A lone tryptophan lay among the phenylalanines, isoleucines and valines that lined a groove between strands of the target, a fimbrial protein from Yersinia. The binder was a miniprotein of 63 residues. All structures and outcomes described here were computed, and none was confirmed by experiment.

Target sequence: MAKTCEVLTPKINVPMGAVLKNTFKGVGSTSGERNFDIEVLCRGGVQANIVWQGGSSNGVITADSTSTSAGMGIQIFERDAPLVFDAEQPLGSLSTLTKLPYKARFYQTENRIAAGSLMTTAAFTVNYK

Starting binder: MVIFKVDGEDKEEFKELFEEFLKENPELYELYKKNSPEFIKKALKEFRKHLRENYIYDPPDEQ

Modelled complex:
């Protein structure tokens, strides 16, 4: 069997819901945690890694240009640590359908928050050998 | 690609927020209970203003 990996969820929309701006207490304040998964189907027993792009060193993605809010971003967690962007993160040996669990939450990035819409985007690539 | 979005596709959330808003605005709630198109439209207009001023949210399209 040839070694292959396929991302079954190449585009994921994570609805973050509504949050009241006045519940946030300053830079680093968080709220509204959500879980999401990336599903990867690998065959033949591969060594896999994932590389994420679009965020900063604290796992935070800032609002894109379509957003009308200000001072708020989305923080991503891999298990219990902020997501590391722009670096290979090992997934280990994969040979079946695997769900990669993540968490996302609102993260206050500036001292003042302006109400409005928020959209953030991140990209990922799964590599294998 | 992963998109994180404060969208209003969950109409249950919109309804829950509206009910909370009405509880905090009893005069408007009394008008809303009269169940006329004019008073319902007024209550929703005030609610959508409240959302725009206070929330990180993109509520569902007007219905």
């Amino acid at each position: 069997m040839a070694k292959t990996c396929e991302v079954l969820t190449p585009k994921i929309n994570v609805p973050m819901g509504a949050v009241l701006k006045n519940t946030f207490k300053g830079v680093g304040s968080t709220s509204g945690e959500r879980n999401f998964d990336i599903e990867v189907l690998c065959r033949g027993g591969v060594q896999a890694n994932i590389v994420w792009q679009g965020g900063s060193s604290n796992g935070v993605i800032t609002a894109d240009s379509t957003s009308t809010s200000a001072g708020m971003g989305i923080q991503i967690f891999e298990r219990d640590a902020p997501l590391v962007f722009d670096a290979e993160q090992p997934l280990g040996s994969l040979s079946t359908l695997t769900k990669l669990p993540y968490k996302a939450r609102f993260y206050q990035t500036e001292n003042r928050i302006a109400a409005g819409s928020l959209m953030t985007t991140a990209a990922f690539t799964v590599n294998y050998k | 690609m992963v998109i994180f979005k404060v969208d209003g596709e969950d109409k249950e959330e919109f309804k829950e927020l509206f009910e909370e808003f009405l509880k905090e605005n009893p005069e408007l709630y009394e008008l809303y209970k009269k169940n006329s198109p004019e008073f319902i439209k007024k209550a929703l207009k005030e609610f959508r203003k409240h959302l725009r001023e206070n929330y990180i949210y993109d509520p569902p399209d007007e219905q």

The binder's first strand initially ran along the groove, hydrogen bonding to the target's backbone on both sides, while a short second strand lay between target Val19 and Gly116. Each trial made two substitutions in the incumbent, the best binder so far, and they were kept only if predicted binding improved.

Trial 1 combined Ile3Arg and Glu13Asp. Ile3, in the first strand, had paired with the backbone of target Ile12 and Val14 and touched Met119. Glu13, in the first helix, had rested on target Gly17 and Ala18, hydrogen bonding to the latter's backbone. Predicted binding was weaker. The variant could not be placed reliably, so neither the added charge nor the shortened acid could be singled out.

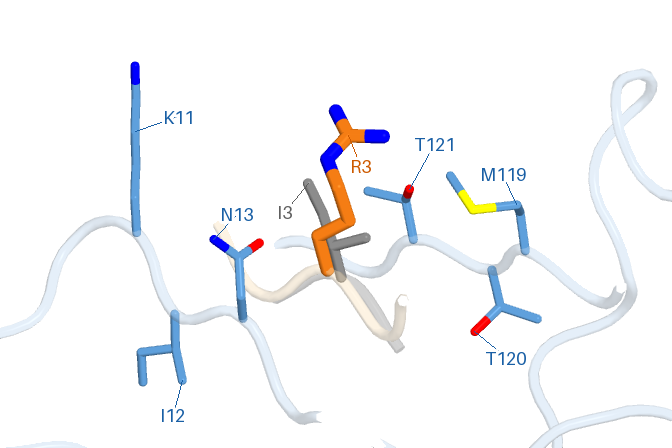
Ile3Arg near target Ile12 and Met119, with the old side chain gray, the new one orange and target residues blue. Each close-up shows one of several predicted models, with close polar atoms joined by dashes; the discussion ignores those that don't recur across predictions.

Trial 2 introduced Glu53Lys and Tyr57Leu. Glu53, in the third helix, had grazed target Lys21 and Ala115, while Tyr57, in the second strand, had covered target Ala18 and paired with Gly116. The variant was a far poorer predicted binder. No dependable pose emerged; leucine may have been an inadequate replacement for the broad ring, but the charge reversal could also have mattered.

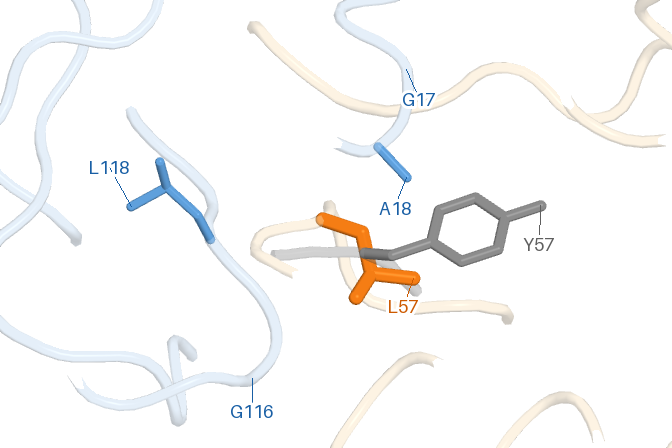
Tyr57Leu beside target Gly17, Ala18, Gly116 and Leu118.

In trial 3, Ile3Leu altered the side chain lying on target Met119, and Arg52Leu removed a third-helix charge that had brushed target Ala115 and Gly116. Predicted affinity was much lower. The binder's placement was uncertain, leaving no contacts to explain this, although leucine generally favors strands less than the β-branched isoleucine does.

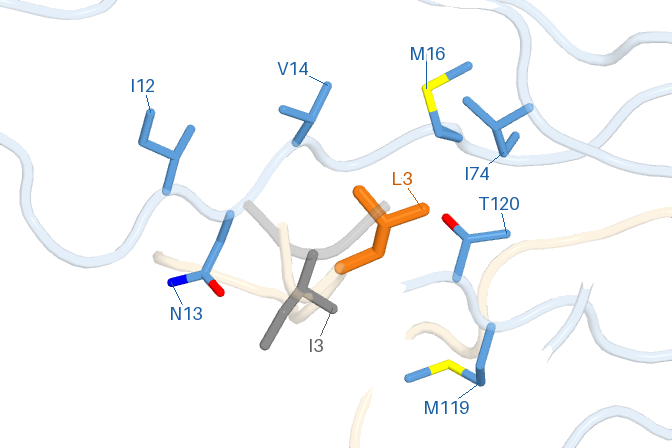
Ile3Leu among target Ile12, Asn13, Val14 and Met119.

Trial 4 joined Ile3Met to Phe4Trp. Whereas Ile3 had touched target Met119 at the rim, Phe4 had reached inward to target Val14, Met16, Phe36, Ile61, Ile74, Ile76 and Ala104. Predicted binding was about the same. The pose shifted, bringing Met3 onto target Ala123 and Trp4 toward Ile12 and Phe124, while binder Met1 lost its backbone bonds. The groove apparently accommodated the larger ring at another spot, with no net benefit.

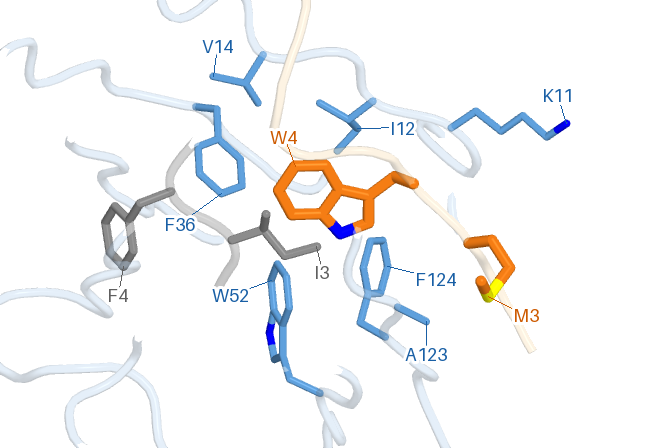
Phe4Trp and Ile3Met near target Ile12, Phe36, Ala123 and Phe124, with the old binder laid onto the new pose.

Trial 5 tested Val2Asp and Asp58Thr. Val2 had nestled against target Ile12, Phe36, Trp52 and Phe124 and paired with Ala122; Asp58, just beyond the second strand, had touched target Ser117. The variant was predicted to bind more tightly and became the incumbent. Asp2 now paired with target Phe124 and lay against Val7 and Pro10, indicating that the strand had slid by two residues. Thr58 contacted target Met16 and Phe106 and hydrogen bonded to the backbone of Met16 and Gly17. The cost of burying aspartate may have encouraged the slide, while threonine's methyl and hydroxyl plausibly suited a greasy patch edged by backbone.

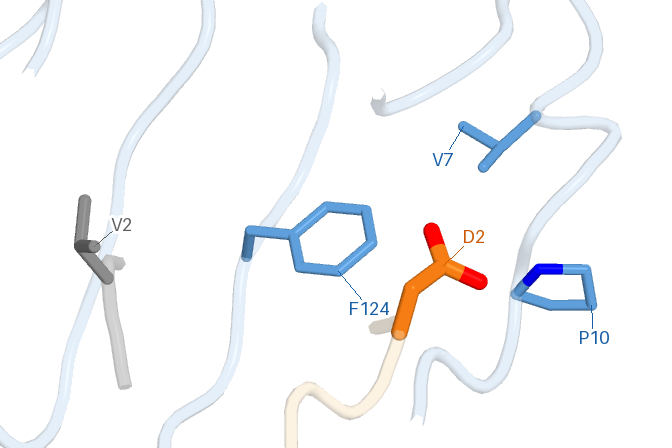
Val2Asp near target Val7, Pro10 and Phe124, with the old binder laid onto the new pose.

Trial 6 paired Glu9Val, at a loop residue that had skimmed target Pro15, with Thr58Tyr, at the threonine seated against target Met16, Gly17 and Phe106. Predicted binding was far weaker. No reliable complex was obtained. Tyrosine was perhaps too long to reproduce threonine's close hydrogen bonds, though its effect was not separated from the valine's.

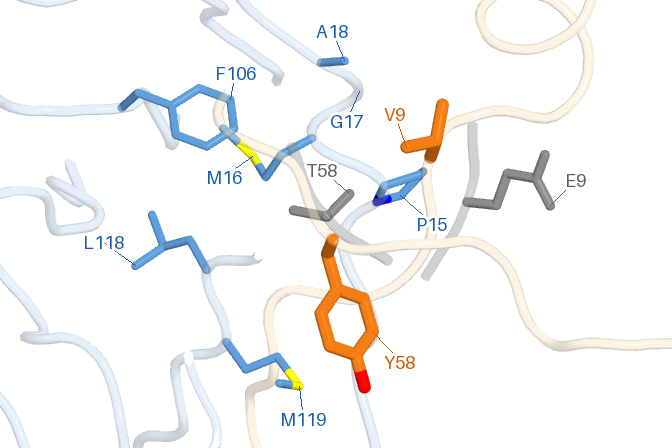
Thr58Tyr and Glu9Val with target Pro15, Met16, Gly17 and Phe106.

Trial 7 neutralized two acids through Asp7Ala and Glu13Gln. Asp7, in the loop after the first strand, had hydrogen bonded to target Asn13 and paired with Val14, and Glu13 had formed a salt bridge with target Arg34. Predicted affinity was higher, and both substitutions were kept. Ala7 held both partners through its backbone and added contact with target Met119. Gln13 gave up the salt bridge but lay against target Gly17 and Ala18, still bonded to the latter's backbone. Neutral side chains may have been cheaper to withdraw from water here.

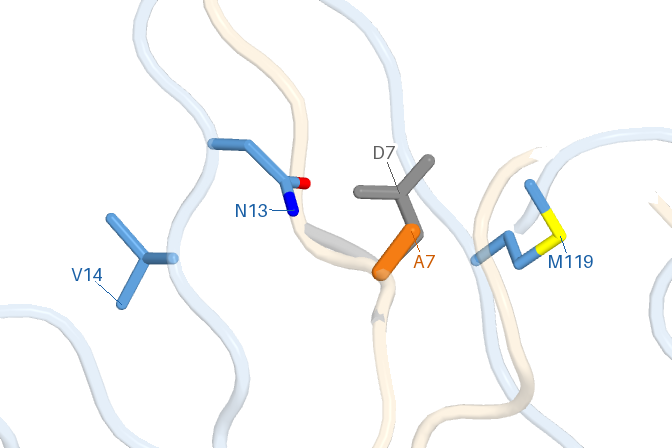
Asp7Ala beside target Asn13, Val14 and Met119.

Trial 8 enlarged two first-strand residues with Ile3Trp and Val6Met. Ile3 had paired with target Pro10 and Ile12, and Val6 had touched target Met16 and Ile74. Predicted affinity was essentially unchanged, so the incumbent stayed. Trp3 spread over target Lys11 and Ala123, and Met6 additionally reached Val14, Phe36 and Ala104. Hydrogen bonds lost at binder positions 3, 7 and 58 may have offset the extra packing.

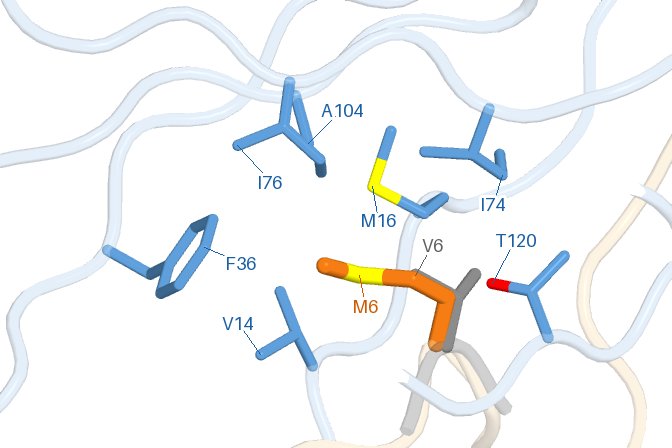
Val6Met among target Val14, Met16, Phe36, Ile74 and Ala104.

Trial 9 brought Val6Ser together with Glu16Lys. Besides its nonpolar contacts, Val6 had paired with target Thr120, whereas Glu16, in the first helix, had no lasting contact with the target. The result was a better predicted binder and the new incumbent. Ser6 retained that pairing and the contact with target Ile74, adding hydrogen bonds to the Thr120 side chain and the backbone of Leu118 and Thr120. A small hydroxyl with partners close by was a plausible source of the gain. Lys16 made no steady contact, but an effect of its charge could not be excluded.

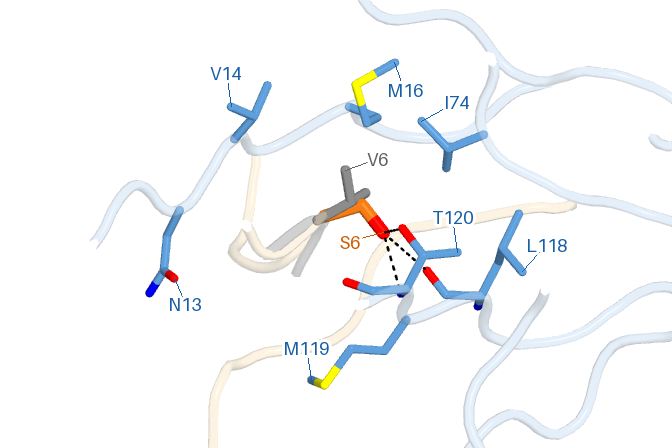
Val6Ser with target Ile74, Leu118 and Thr120.

Trial 10 made the substitutions Ala7Phe and Asn54Ile. Both old residues had bonded through their backbones, Ala7 to target Val14 and Asn54, in the third helix, to target Lys21. The variant was expected to be a much weaker binder. Its pose was unresolved; crowding by the ring or a β-branched residue in the helix might have disturbed those pairings.

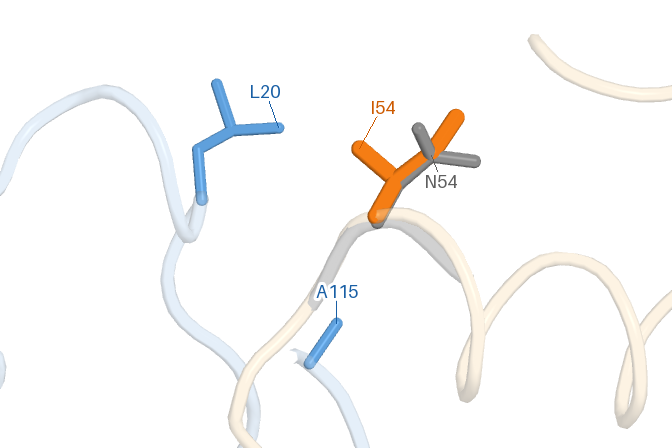
Asn54Ile near target Leu20 and Ala115.

Trial 11 combined Asp2Ile and Lys5Phe. Asp2 had lain against target Val7, Pro10 and Phe124, while Lys5 had paired with target Ile12 and Val14 and leaned on Thr121. Predicted affinity was lower. Phe5 turned into the pocket around target Phe36 and Trp52 and paired with Ala122, and Ile2 kept only glancing contacts. Binder Phe4 occupied that pocket in the incumbent, so a second ring probably competed for it and loosened the strand's tip.

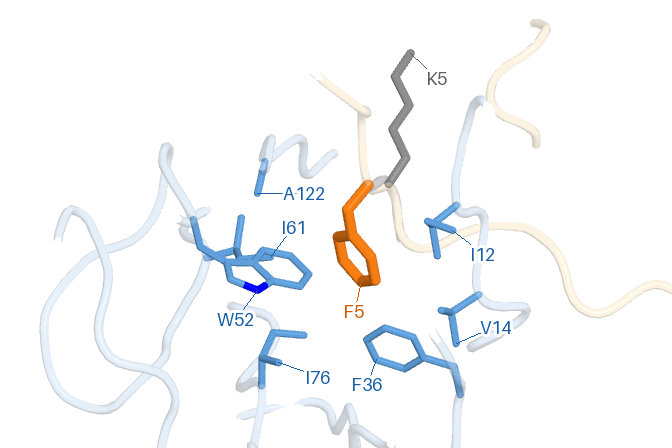
Lys5Phe among target Phe36, Trp52, Ile61, Ile76 and Ala122.

Trial 12 repeated Lys5Phe, this time with Tyr55Ile. Tyr55, in the second strand, had stretched across target Ala18, Val19 and Leu20 and paired with Gly116. The variant was predicted to bind far more weakly. It had no trustworthy pose. The steeper decline than in trial 11 suggested that the tyrosine's flat surface mattered, although it was never replaced alone.

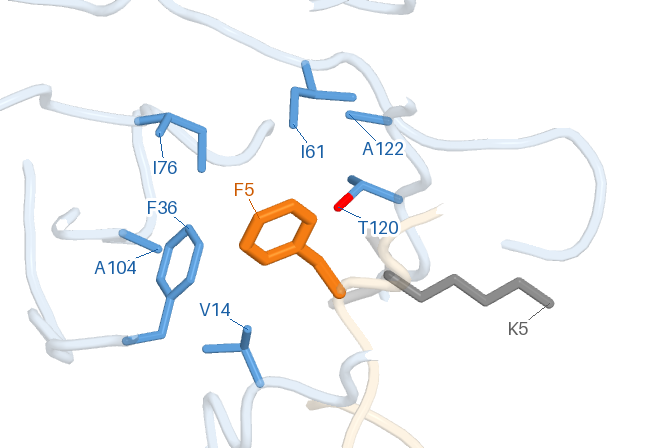
Lys5Phe with target Val14, Phe36, Ile61 and Thr120.

In trial 13, Phe4Asn replaced the ring enclosed by target Val14, Phe36, Trp52, Ile61 and Ile76, and Gln13Gly removed the side chain resting on target Gly17 and Ala18. Predicted binding was much weaker. Neither new residue held a steady contact, and as the binder shifted, Asp2 left target Val7 and Pro10. A small amide was probably a poor filling for the hydrophobic pocket, and glycine may also have destabilized the helix.

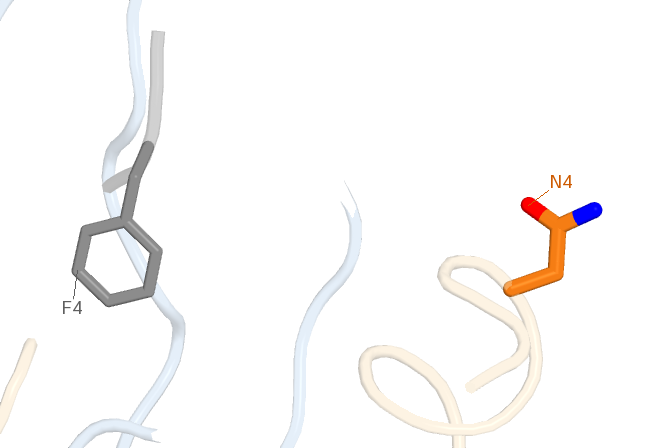
Phe4Asn, with the old binder laid onto the new pose and no target residue drawn.

Trial 14 applied Ala7Val and Asn54Lys to the residues paired with target Val14 and Lys21, respectively. The variant was a comparable predicted binder and was not retained. Both backbone bonds survived, and Val7 touched target Asn13 and Met119, though binder Thr58 lost contact with target Phe106. Taken with trial 10, this suggested that these positions tolerated some side chains, provided the backbone could still pair.

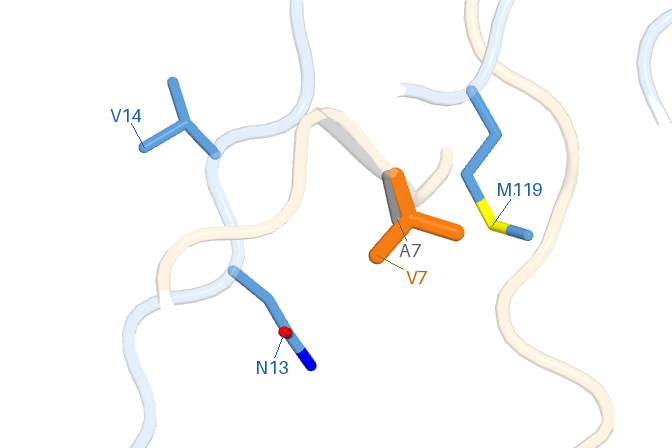
Ala7Val beside target Asn13, Val14 and Met119.

Trial 15 changed the binder's tail through Pro59Arg and Asp61Tyr. Pro59 had rested on target Ser117 and Met119, and Asp61 had made a salt bridge with target Lys11 and a hydrogen bond with Asn13. Predicted affinity was far lower. In a shifted pose, Arg59 kept the proline's contacts and added hydrogen bonds to target Thr66 and Ser117, but Tyr61 found no steady partner and binder Met1 and Asp2 lost packing. The new bonds seemingly could not repay the loss of the charge pair, the proline's stiffness, or both.

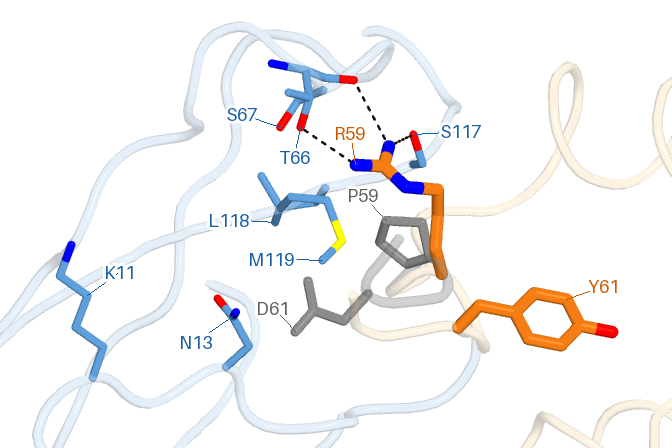
Pro59Arg and Asp61Tyr with target Lys11, Asn13, Thr66, Ser117 and Met119.

Trial 16 coupled Phe4Tyr, in the pocket at target Trp52, with Ile56Asp. Ile56, in the second strand, had paired with target Val19 and fitted against Met72, Phe106, Ala115 and Leu118. The variant was expected to be a far weaker binder. It could not be positioned with confidence. Both substitutions would have put polar groups in nonpolar surroundings, the carboxylate presumably at greater cost.

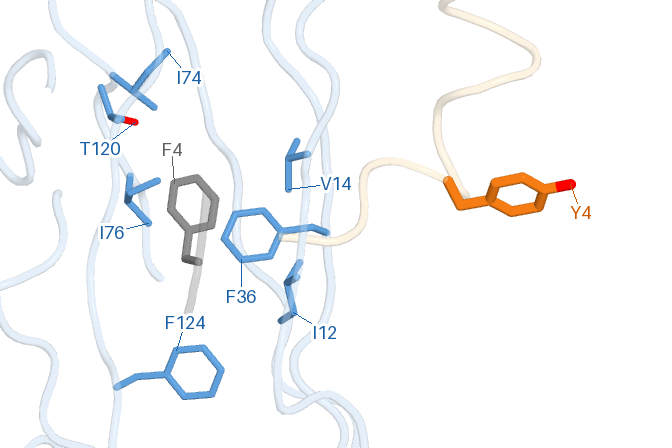
Phe4Tyr near target Val14, Phe36 and Ile76, with the variant laid onto the earlier design's pose.

Trial 17 placed Phe4Glu and Ile56Leu at the same two hydrophobic sites. This was a much poorer predicted binder. The pose moved and Glu4 made no stable contact, while Leu56 kept target Val19, Met72 and Phe106 but exchanged Ala115 and Leu118 for Lys21 and Phe24. Since leucine stayed engaged, replacing the buried ring with a charge was the likelier cause.

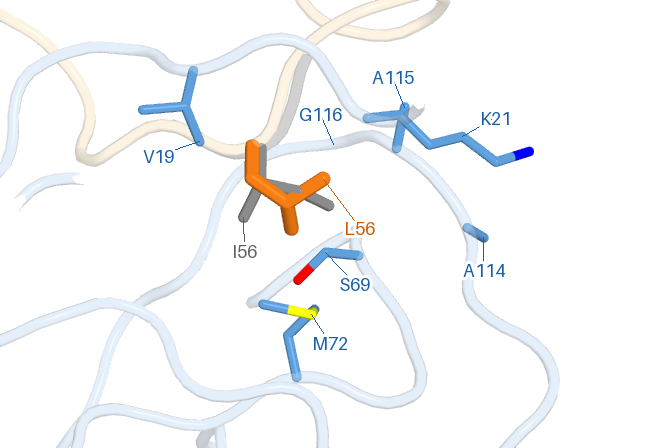
Ile56Leu among target Val19, Lys21, Met72 and Ala115.

The best design overall was the incumbent from trial 9, carrying Val2Asp, Val6Ser, Asp7Ala, Glu13Gln, Glu16Lys and Asp58Thr. Its predicted binding was far stronger than that of the starting binder, and its interface was modelled with confidence.

Final binder: MDIFKSAGEDKEQFKKLFEEFLKENPELYELYKKNSPEFIKKALKEFRKHLRENYIYTPPDEQ

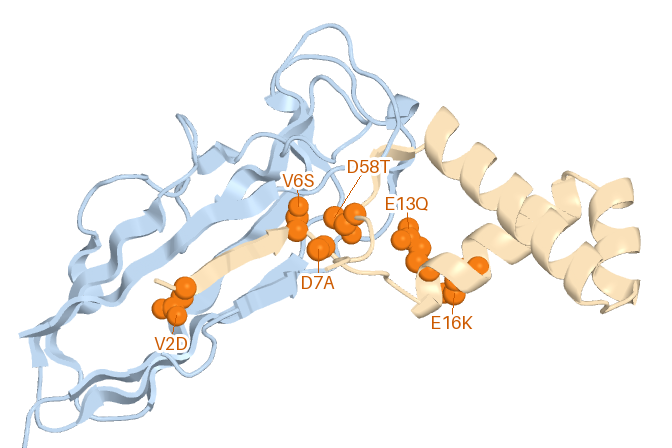
The whole final complex, with the target pale blue, the binder pale orange and side chains that differ from the start as orange spheres.

The predictions favored a binder that paired its strands with the target's backbone and anchored each with a hydrophobic side chain: Phe4 in the pocket of target Phe36 and Trp52, and Ile56 against target Met72, Phe106 and Leu118. Binder Tyr55 and Tyr57 supplied flat surfaces around target Ala18, and the tail offered a rigid Pro59 and an acidic Asp61 facing target Lys11. Small hydroxyl-bearing residues suited binder positions 6 and 58, where target backbone was within reach. Aspartate was favored at position 2, a small neutral residue at 7 and glutamine at 13, although each substitution was judged only as one of a pair.

The predictions disfavored variants with polar or charged groups at the anchors, a competing ring at binder position 5, aromatic bulk at 7, 58 or 61, or aliphatic replacements for the second-strand tyrosines. Larger hydrophobic side chains at positions 3, 4 and 6 brought no predicted gain, which suggested that added packing was worth little when it cost hydrogen bonds to the backbone.